Side-chain swaps in an antibody Fv against a Roseobacteraceae carrier domain-containing protein

Target, the carrier domain-containing protein: MADDVRDKVILIVQDTLRAESGRDDLLVAPEDSMDTVPEWDSLNFMRVFLSINEAFEITPDFDDAIHYTSVAKLTDFLREQVT

Starting Fv, numbered sequentially along each chain: VH: QVQLQQSGGGSVKPGGSLKLSCSASGFSVSTSWMSWVRQTPEKRLEWVASMWRRTYRFYPDTVKGRFTISRDTVKNIVYLQMSSLRSEDTAMYYCVRSKGHELYWGQGTTVTVSS VL: DVLLTQTPLSLPVSLGEQASISCRSSQSVLSDFFDGLIEWYLQKPGQSPKLLIYKMSERASGVPDRFSGSGSGTDFTLKISRVEAEDLGIYYCFQPLFTSPTFGGGTKLEIK

Predicted complex (target, then binder):
């Protein structure tokens, strides 16, 4: 399947942000980031970080935090982990 | 409408055990970020346990191995099991629910550990 | 662990004076995320803490505009431009990092 990692990232981020904000219609696109999605703020960053780590079975490590600020960065980071 | 009703405190000697209970209403503990925060006699606030989802449980080094946060999703109760208690564990213990930027606090339960 | 050091521990003021409370974190490597997370709470006697400021500088609903938060890096400040009697209590800074959330040691605001 082309880009299963990216699609999984989008789904997790979108579902997490919907749950925390109550906006069931919120959509996350491949180009989205904390800068483009108002609901993806500093507090919800932590929820997204943990949700992704749980889904990909990664032990949380804050040294990796910079990779979790956009769909693109996160996808690239996770592709390296699942090689 | 959100309420956290706590119980289970008391006095114990060093080395003893207690289990604190936090009965929640107005929301489900299974879908919420739940925590225990204690306030010492010196009025310091210390986060001592958090839980979220099935897998996430966090403890500071000061209580790790001695305290266990758990829940009963049917009864909608959060627990704090405390063992090997020390005098420095004496505090008012609060059950706390996080939603967005708001914290919802229980009424507090006193734990006293003394000889 | 991120340690938060508050100063002063006790702050006597006269009504109508400005009060300033400092909070300093021990860990600067997460400063950009930490800056966005800093919260300030007021605990009045017999009550649980109540949120005053979130995201370092945003006032919670119902909080008067005499309260303001600021800071950057490892240094954060809560200011009260004109202290009123209802402002008495213990103020805490807080960082909600989920793996090790921590409170500052508290600052007791009291009237001279």
């Amino acid at each position: 399947m082309a880009d299963d990692v990216r699609d999984k990232v989008i789904l997790i981020v979108q579902d997490t942000l919907r749950a925390e904000s109550g906006r069931d219609d919120l959509l996350v696109a491949p180009e989205d980031s904390m800068d483009t999605v108002p609901e993806w703020d500093s507090l919800n960053f932590m929820r997204v970080f943990l949700s992704i780590n749980e889904a990909f079975e990664i032990t949380p490590d804050f040294d990796d935090a910079i990779h979790y600020t956009s769909v693109a960065k996160l996808t690239d980071f996770l592709r390296e982990q699942v090689t | 409408q959100v309420q956290l009703q706590q119980s289970g405190g008391g006095s114990v000697k060093p080395g003893g055990s207690l289990k604190l209970s936090c009965s929640a209403s107005g929301f489900s503990v299974s879908t919420s970020w739940m925590s225990w925060v204690r306030q010492t006699p010196e009025k310091r606030l210390e986060w001592v346990a958090s839980m979220w989802r099935r897998t996430y449980r966090f403890y500071p080094d000061t209580v790790k191995g001695r305290f266990t946060i758990s829940r009963d999703t049917v009864k909608n109760i959060v627990y704090l099991q405390m063992s090997s208690l020390r005098s420095e564990d004496t505090a008012m213990y609060y059950c706390v629910r996080s939603k967005g930027h708001e914290l919802y606090w229980g009424q507090g339960t006193t734990v006293t550990v003394s000889s | 662990d991120v340690l938060l050091t508050q100063t002063p521990l006790s702050l006597p003021v006269s009504l109508g004076e400005q009060a300033s409370i400092s909070c300093r974190s021990s860990q600067s490597v997460l400063s950009d995320f930490f800056d966005g997370l800093i919260e300030w709470y007021l605990q009045k006697p017999g009550q649980s803490p109540k949120l005053l400021i979130y995201k370092m500088s945003e006032r919670a609903s119902g909080v008067p505009d005499r309260f303001s938060g600021s800071g950057s890096g490892t240094d954060f400040t809560l200011k009260i431009s004109r202290v009123e009697a209802e402002d008495l209590g213990i103020y805490y800074c807080f960082q909600p990092l989920f793996t090790s959330p921590t409170f500052g040691g508290g600052t007791k605001l009291e009237i001279k």

All structures and binding effects described here were computed with a model rather than measured.

Step 1. Heavy K99R changed a CDR-H3 lysine that only grazed the target's Ala19. Predicted binding was about equal to that of the parent, the best design so far, so the swap was dropped. The arginine brushed target residues Ala19 to Gly22, and apparently one long cation served no better than another.

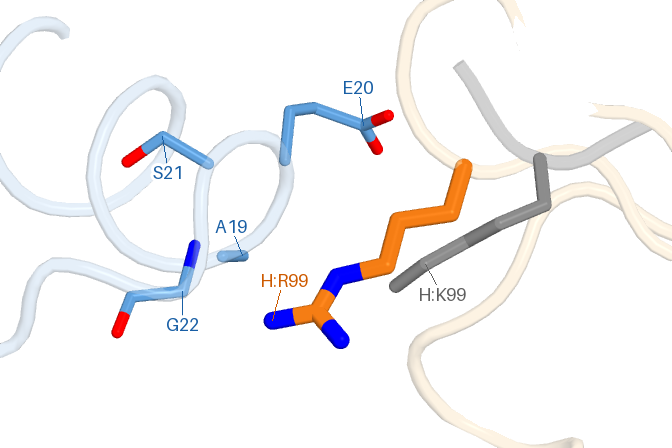
Heavy K99R beside target Ala19 to Gly22, with the old side chain gray, the new one orange and target residues blue. These views use one predicted model apiece and draw its polar contacts as dashes; the text follows the consensus of the predictions, so the two can differ.

Step 2. Heavy W52Y replaced a CDR-H2 tryptophan lying against the target's helical Arg47 and Leu50. Once it was introduced, the modelled interaction strengthened, and this variant became the parent. Tyrosine kept both contacts, while heavy Arg53 gained packing on target Ser51, and heavy Arg54 gained packing and a backbone hydrogen bond with target Glu54. The smaller ring probably let the loop settle closer.

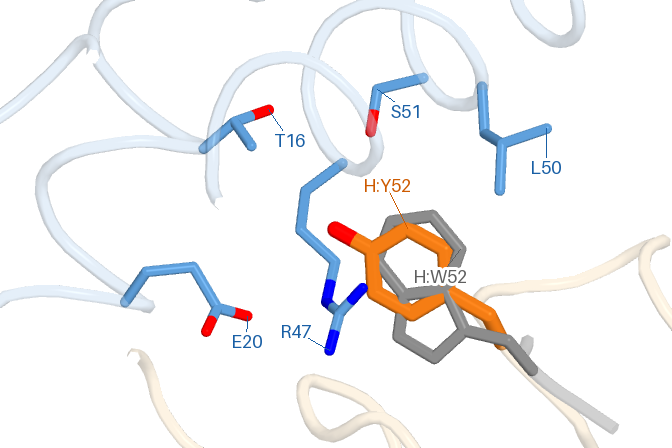
Heavy W52Y with target Arg47, Leu50 and Ser51.

Step 3. Heavy Y56K altered a CDR-H2 tyrosine that packed on target Leu50, Glu54 and Pro60 and hydrogen-bonded to the backbone of the first two. The variant was predicted to bind far less tightly than the parent and was discarded. The model could not place it reliably. A flexible cation was presumably a poor substitute for a ring that combined packing with hydrogen bonding.

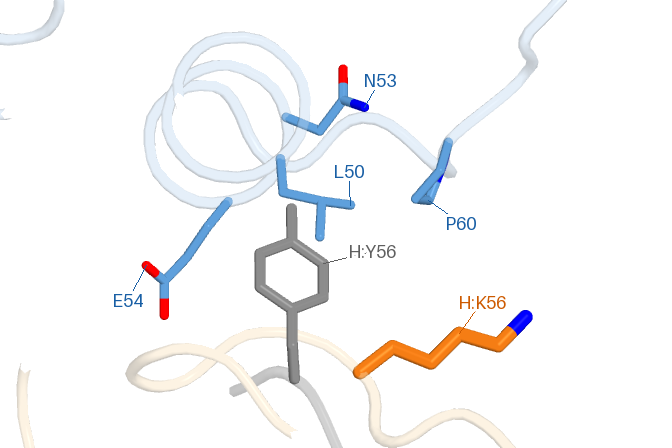
Heavy Y56K with target Leu50, Glu54 and Pro60.

Step 4. Heavy S98A and K99Q came together in CDR-H3, where the serine skimmed target Glu20 and Arg47 and the lysine rested on Glu20. The pair appeared beneficial to predicted binding and was carried forward. Alanine stayed peripheral, while glutamine kept the Glu20 contact and hydrogen-bonded to the target's Ala19 backbone. Heavy Gly100 gained a backbone bond to target Arg47, and light Phe34 reached target Met46. The added bonds may explain the gain, but neither swap was tested alone.

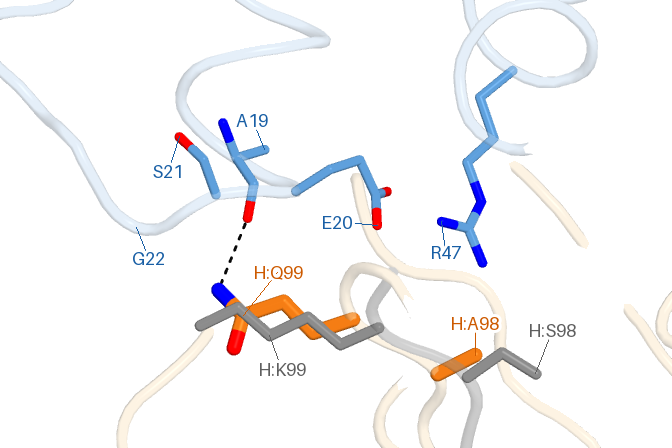
Heavy S98A and K99Q with target Ala19, Glu20 and Arg47.

Step 5. Light F33G removed a CDR-L1 ring that lay on target Met34 and Ser42. Computed binding was worse than the parent's, so phenylalanine stayed. Glycine made no lasting contact, light Lys55 stopped packing on target Asp41, and heavy Gly100 lost its bond to target Arg47. Lost nonpolar surface and a looser loop were plausible causes.

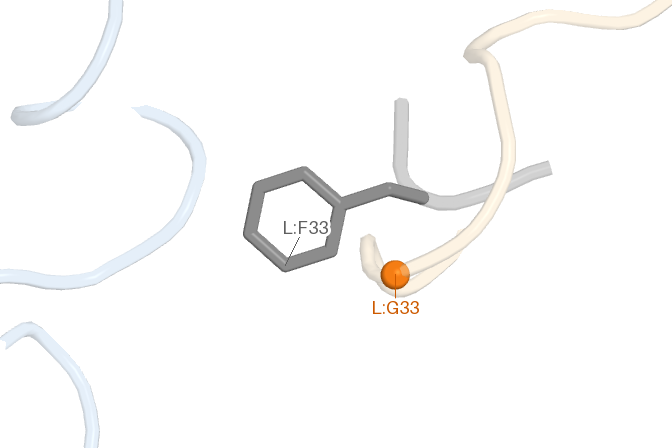
Light F33G, with the old binder laid onto the new pose and no target residue near enough to draw.

Step 6. Heavy G100K added a side chain to a CDR-H3 glycine whose backbone hydrogen-bonded to target Glu20 and Arg47. With it, the modelled interaction weakened sharply, and the parent stood. Lysine rested on target Ser21 and lost those bonds, although heavy Gln99 gained one to the Glu20 backbone. The close approach probably left no room for a long side chain, even one opposite in charge to the glutamate.

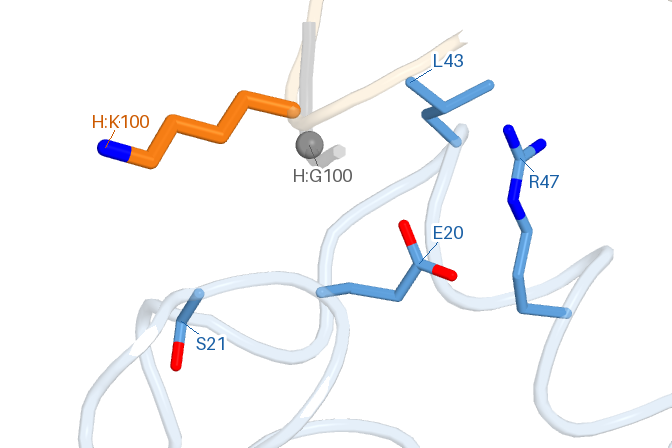
Heavy G100K with target Glu20, Ser21 and Arg47.

Step 7. Heavy Y56S shortened the tyrosine spanning target Leu50, Glu54 and Pro60. The variant was expected to bind less tightly than the parent and was dropped. Serine scarcely reached Leu50 and Glu54. Heavy Arg54 formed a salt bridge with target Glu54 and heavy Phe58 met target Leu50, but these evidently did not compensate. A hydroxyl without the ring seemed insufficient.

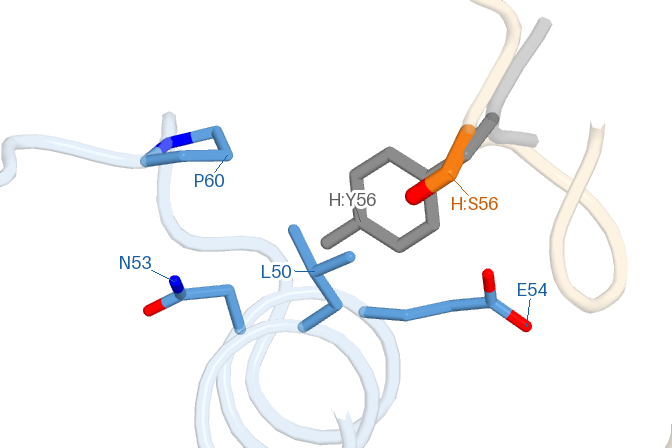
Heavy Y56S with target Leu50, Glu54 and Pro60.

Step 8. Heavy Y52W put tryptophan back in place of a tyrosine that packed on target Arg47 and Leu50 and now also hydrogen-bonded to Ser51. It appeared strongly detrimental to predicted binding and was rejected. Tryptophan kept the packing but not the bond, and heavy Arg54 and Thr55 lost their backbone bonds to target Glu54. As in step 2, the larger ring seemed to hold the loop away.

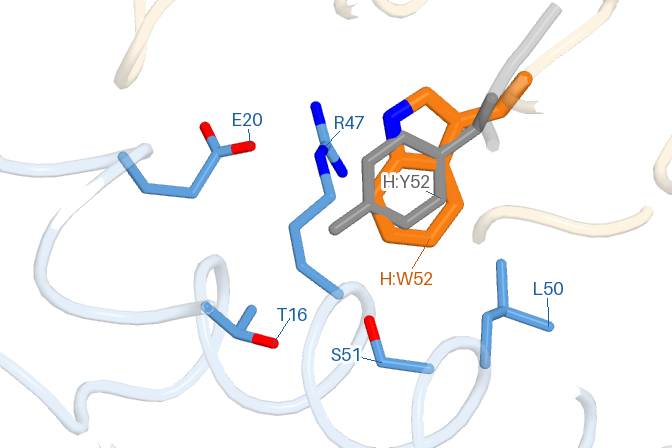
Heavy Y52W with target Arg47, Leu50 and Ser51.

Step 9. Heavy W33P replaced the CDR-H1 tryptophan that also covered target Arg47 and Leu50. Predicted binding fell far below the parent's, so tryptophan stayed. Proline touched only Arg47, and light Phe34 lost target Met46. Proline likely offered too little surface and may also have strained the backbone.

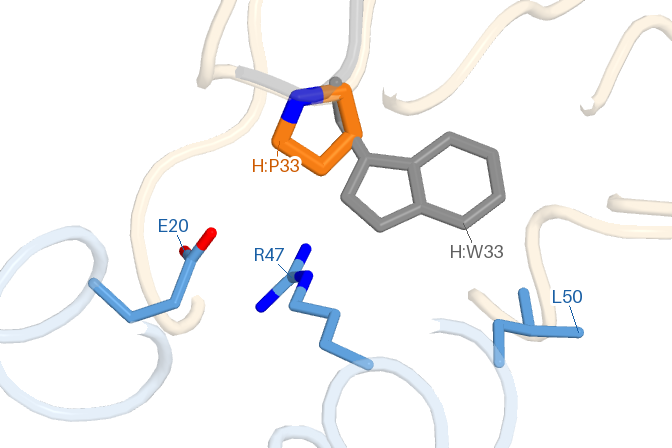
Heavy W33P with target Arg47 and Leu50.

Step 10. Heavy Y52W was paired with heavy Q99L, changing the tyrosine on target Arg47, Leu50 and Ser51 and the glutamine on target Ala19 and Glu20. The computed interaction weakened greatly, and neither was kept. The CDR-H2 losses of step 8 recurred, and leucine, lacking an amide, held no contact. Since Y52W alone had been very costly, leucine's share remained unknown.

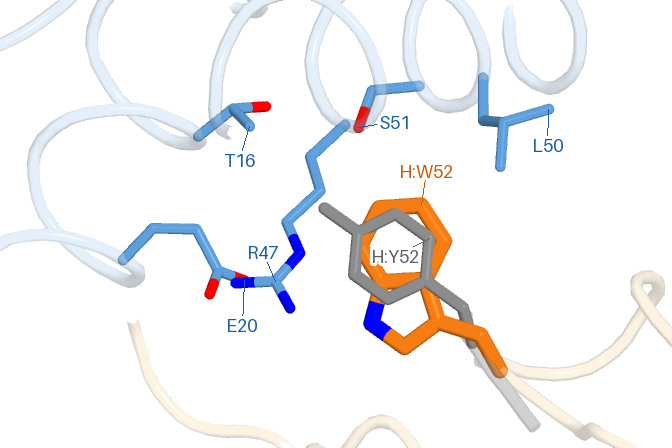
Heavy Y52W with target Arg47, Leu50 and Ser51.

Step 11. Heavy R54Y and A98H changed a CDR-H2 arginine whose backbone bonded to target Glu54 and a CDR-H3 alanine at the fringe of target Glu20 and Arg47. The variant was modelled as binding less tightly, and the parent remained. Tyrosine kept the bond and added packing, while histidine stayed marginal. Heavy Gly100 lost its bond to target Arg47 and light Phe34 left target Ser42. Histidine may have disturbed CDR-H3, but the effects could not be separated.

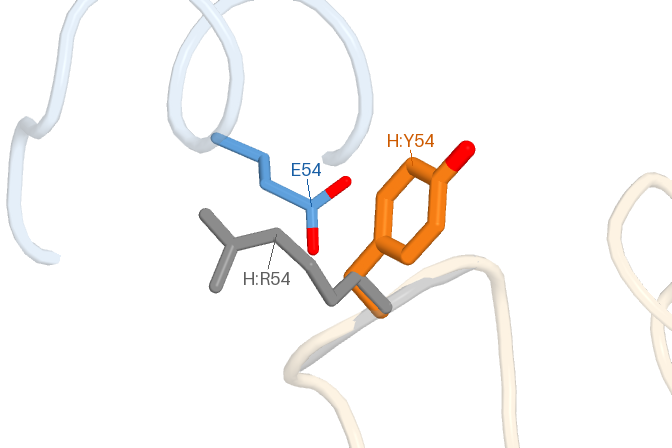
Heavy R54Y with target Glu54.

Step 12. Heavy Y56L and light F98R replaced the tyrosine on target Leu50, Glu54 and Pro60 and a CDR-L3 phenylalanine on target Met46, Leu50 and Phe62. Together they appeared highly detrimental to predicted binding and were discarded. No dependable complex emerged. Leucine could not supply the tyrosine's hydrogen bonds, and arginine brought charge to a nonpolar patch, so either might have been responsible.

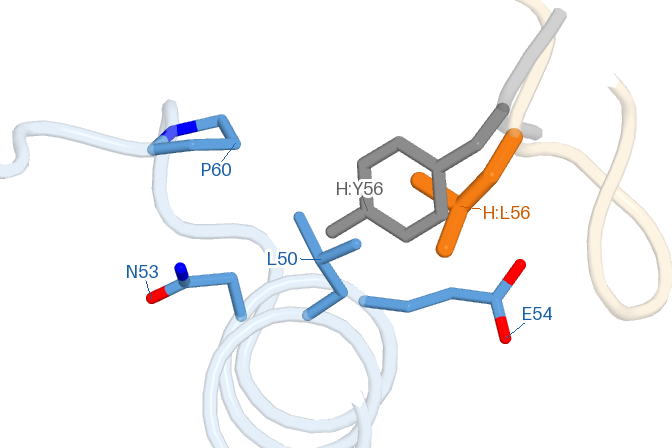
Heavy Y56L with target Leu50, Glu54 and Pro60.

Step 13. Light F34V and F98L shrank a CDR-L1 ring on target Ser42, Phe45 and Met46 and the CDR-L3 ring on target Met46, Leu50 and Phe62. Expected binding was poorer than the parent's, and both were dropped. Valine lost steady contact, while leucine packed on target Leu43, Met46 and Arg47. Valine's short reach was a plausible cause, though it was not tested separately.

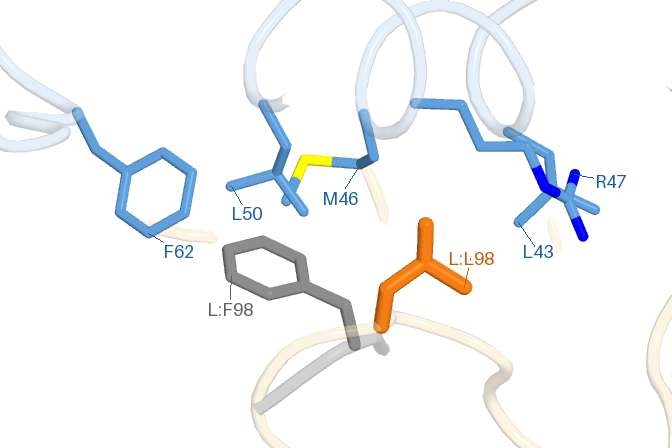
Light F98L with target Leu43, Met46, Arg47, Leu50 and Phe62.

Step 14. Heavy Y52D and light L97M changed the tyrosine on target Arg47, Leu50 and Ser51 and a CDR-L3 leucine just touching target Met46. The modelled interaction became much weaker, so the parent stood. Methionine packed on Met46, but aspartate lost the ring's contacts and sat near target Glu54, and the neighbouring CDR-H2 contacts rearranged. Lost packing and like-charge repulsion were the likelier causes, although neither swap was isolated.

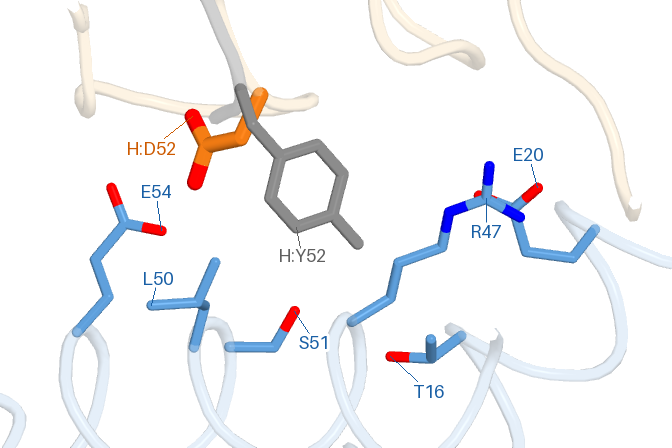
Heavy Y52D with target Arg47, Leu50, Ser51 and Glu54.

Step 15. Heavy S32Y enlarged a CDR-H1 serine that had no stable contact with the target. The variant was predicted to bind more tightly and became the parent. Tyrosine packed on target Ala19 and hydrogen-bonded to its backbone, while heavy Arg53 gave up its packing on target Ser51. The longer side chain apparently bridged a gap that serine could not.

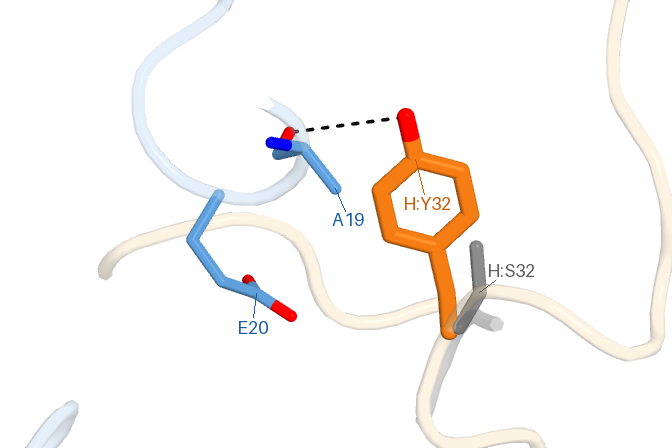
Heavy S32Y with target Ala19 and Glu20.

Step 16. Heavy Y52H put a smaller ring in place of the tyrosine that packed on target Arg47 and Leu50 and bonded to Ser51. It appeared very harmful to computed binding and was rejected. Histidine only brushed Ser51, and heavy Arg53 lost its hydrogen bonds to target Thr16 and Ser51. With tryptophan also disfavoured, the site seemed to need tyrosine's particular length and hydroxyl.

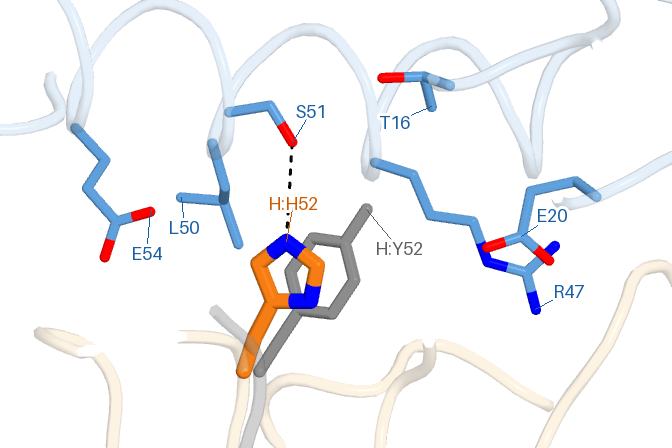
Heavy Y52H with target Arg47, Leu50 and Ser51.

Step 17. Light F98P replaced the CDR-L3 ring, then resting on target Met46 and Leu50. Predicted binding roughly matched the parent's, and the parent was retained. Proline packed on target Leu43 and Met46, suggesting that nonpolar contact sufficed here without an aromatic ring.

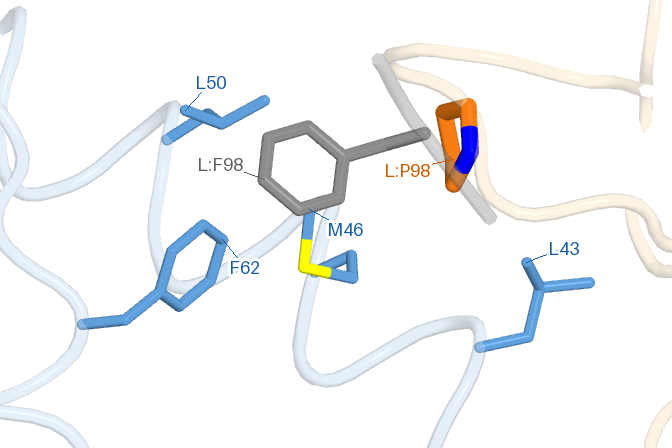
Light F98P with target Leu43, Met46 and Leu50.

Step 18. Heavy G100R replaced the glycine whose backbone bonded to target Glu20 and Arg47. The modelled interaction weakened severely, and glycine stayed. Arginine lost those bonds, instead packing on target Ser21 and bonding to its backbone, while heavy Tyr32 stopped packing on target Ala19. As with lysine, bulk probably displaced the loop.

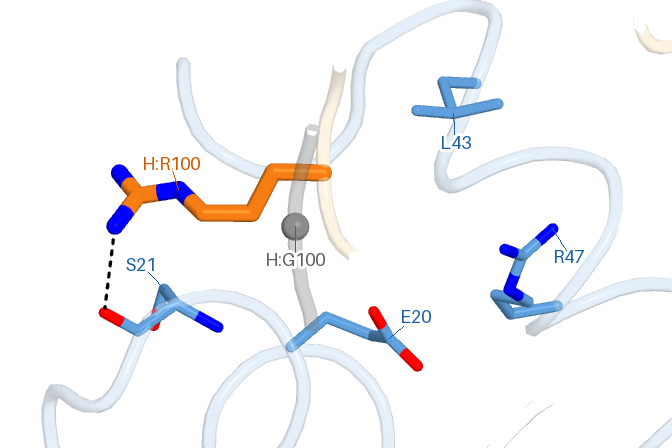
Heavy G100R with target Glu20, Ser21 and Arg47.

The best design was that of step 15, carrying heavy S32Y, W52Y, S98A and K99Q. It had a confidently modelled interface and was predicted to bind far better than the starting Fv.

Final sequence: VH: QVQLQQSGGGSVKPGGSLKLSCSASGFSVSTYWMSWVRQTPEKRLEWVASMYRRTYRFYPDTVKGRFTISRDTVKNIVYLQMSSLRSEDTAMYYCVRAQGHELYWGQGTTVTVSS VL: DVLLTQTPLSLPVSLGEQASISCRSSQSVLSDFFDGLIEWYLQKPGQSPKLLIYKMSERASGVPDRFSGSGSGTDFTLKISRVEAEDLGIYYCFQPLFTSPTFGGGTKLEIK

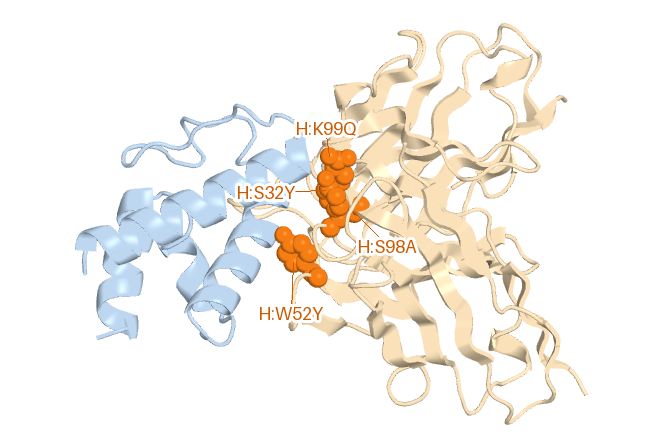
The final complex, with the target pale blue, the binder pale orange and side chains that differ from the start as orange spheres.

Against this target, the predictions favoured aromatic cover of the helix bearing Arg47, Leu50, Ser51 and Glu54, through tryptophan at heavy 33 and tyrosines at heavy 52 and 56. Around target Ala19 and Glu20 they favoured hydrogen bonds to the backbone, from tyrosine at heavy 32 and glycine at heavy 100, and from glutamine at heavy 99, which was adopted together with alanine at heavy 98. On the light chain they favoured keeping Phe33 and probably Phe34, which lay on target Met46, while light 98 tolerated proline as well as phenylalanine. They argued against long cations at heavy 100, lysine or serine at heavy 56, larger or smaller rings and probably acids at heavy 52, and stripping the ring from position 33 of either chain.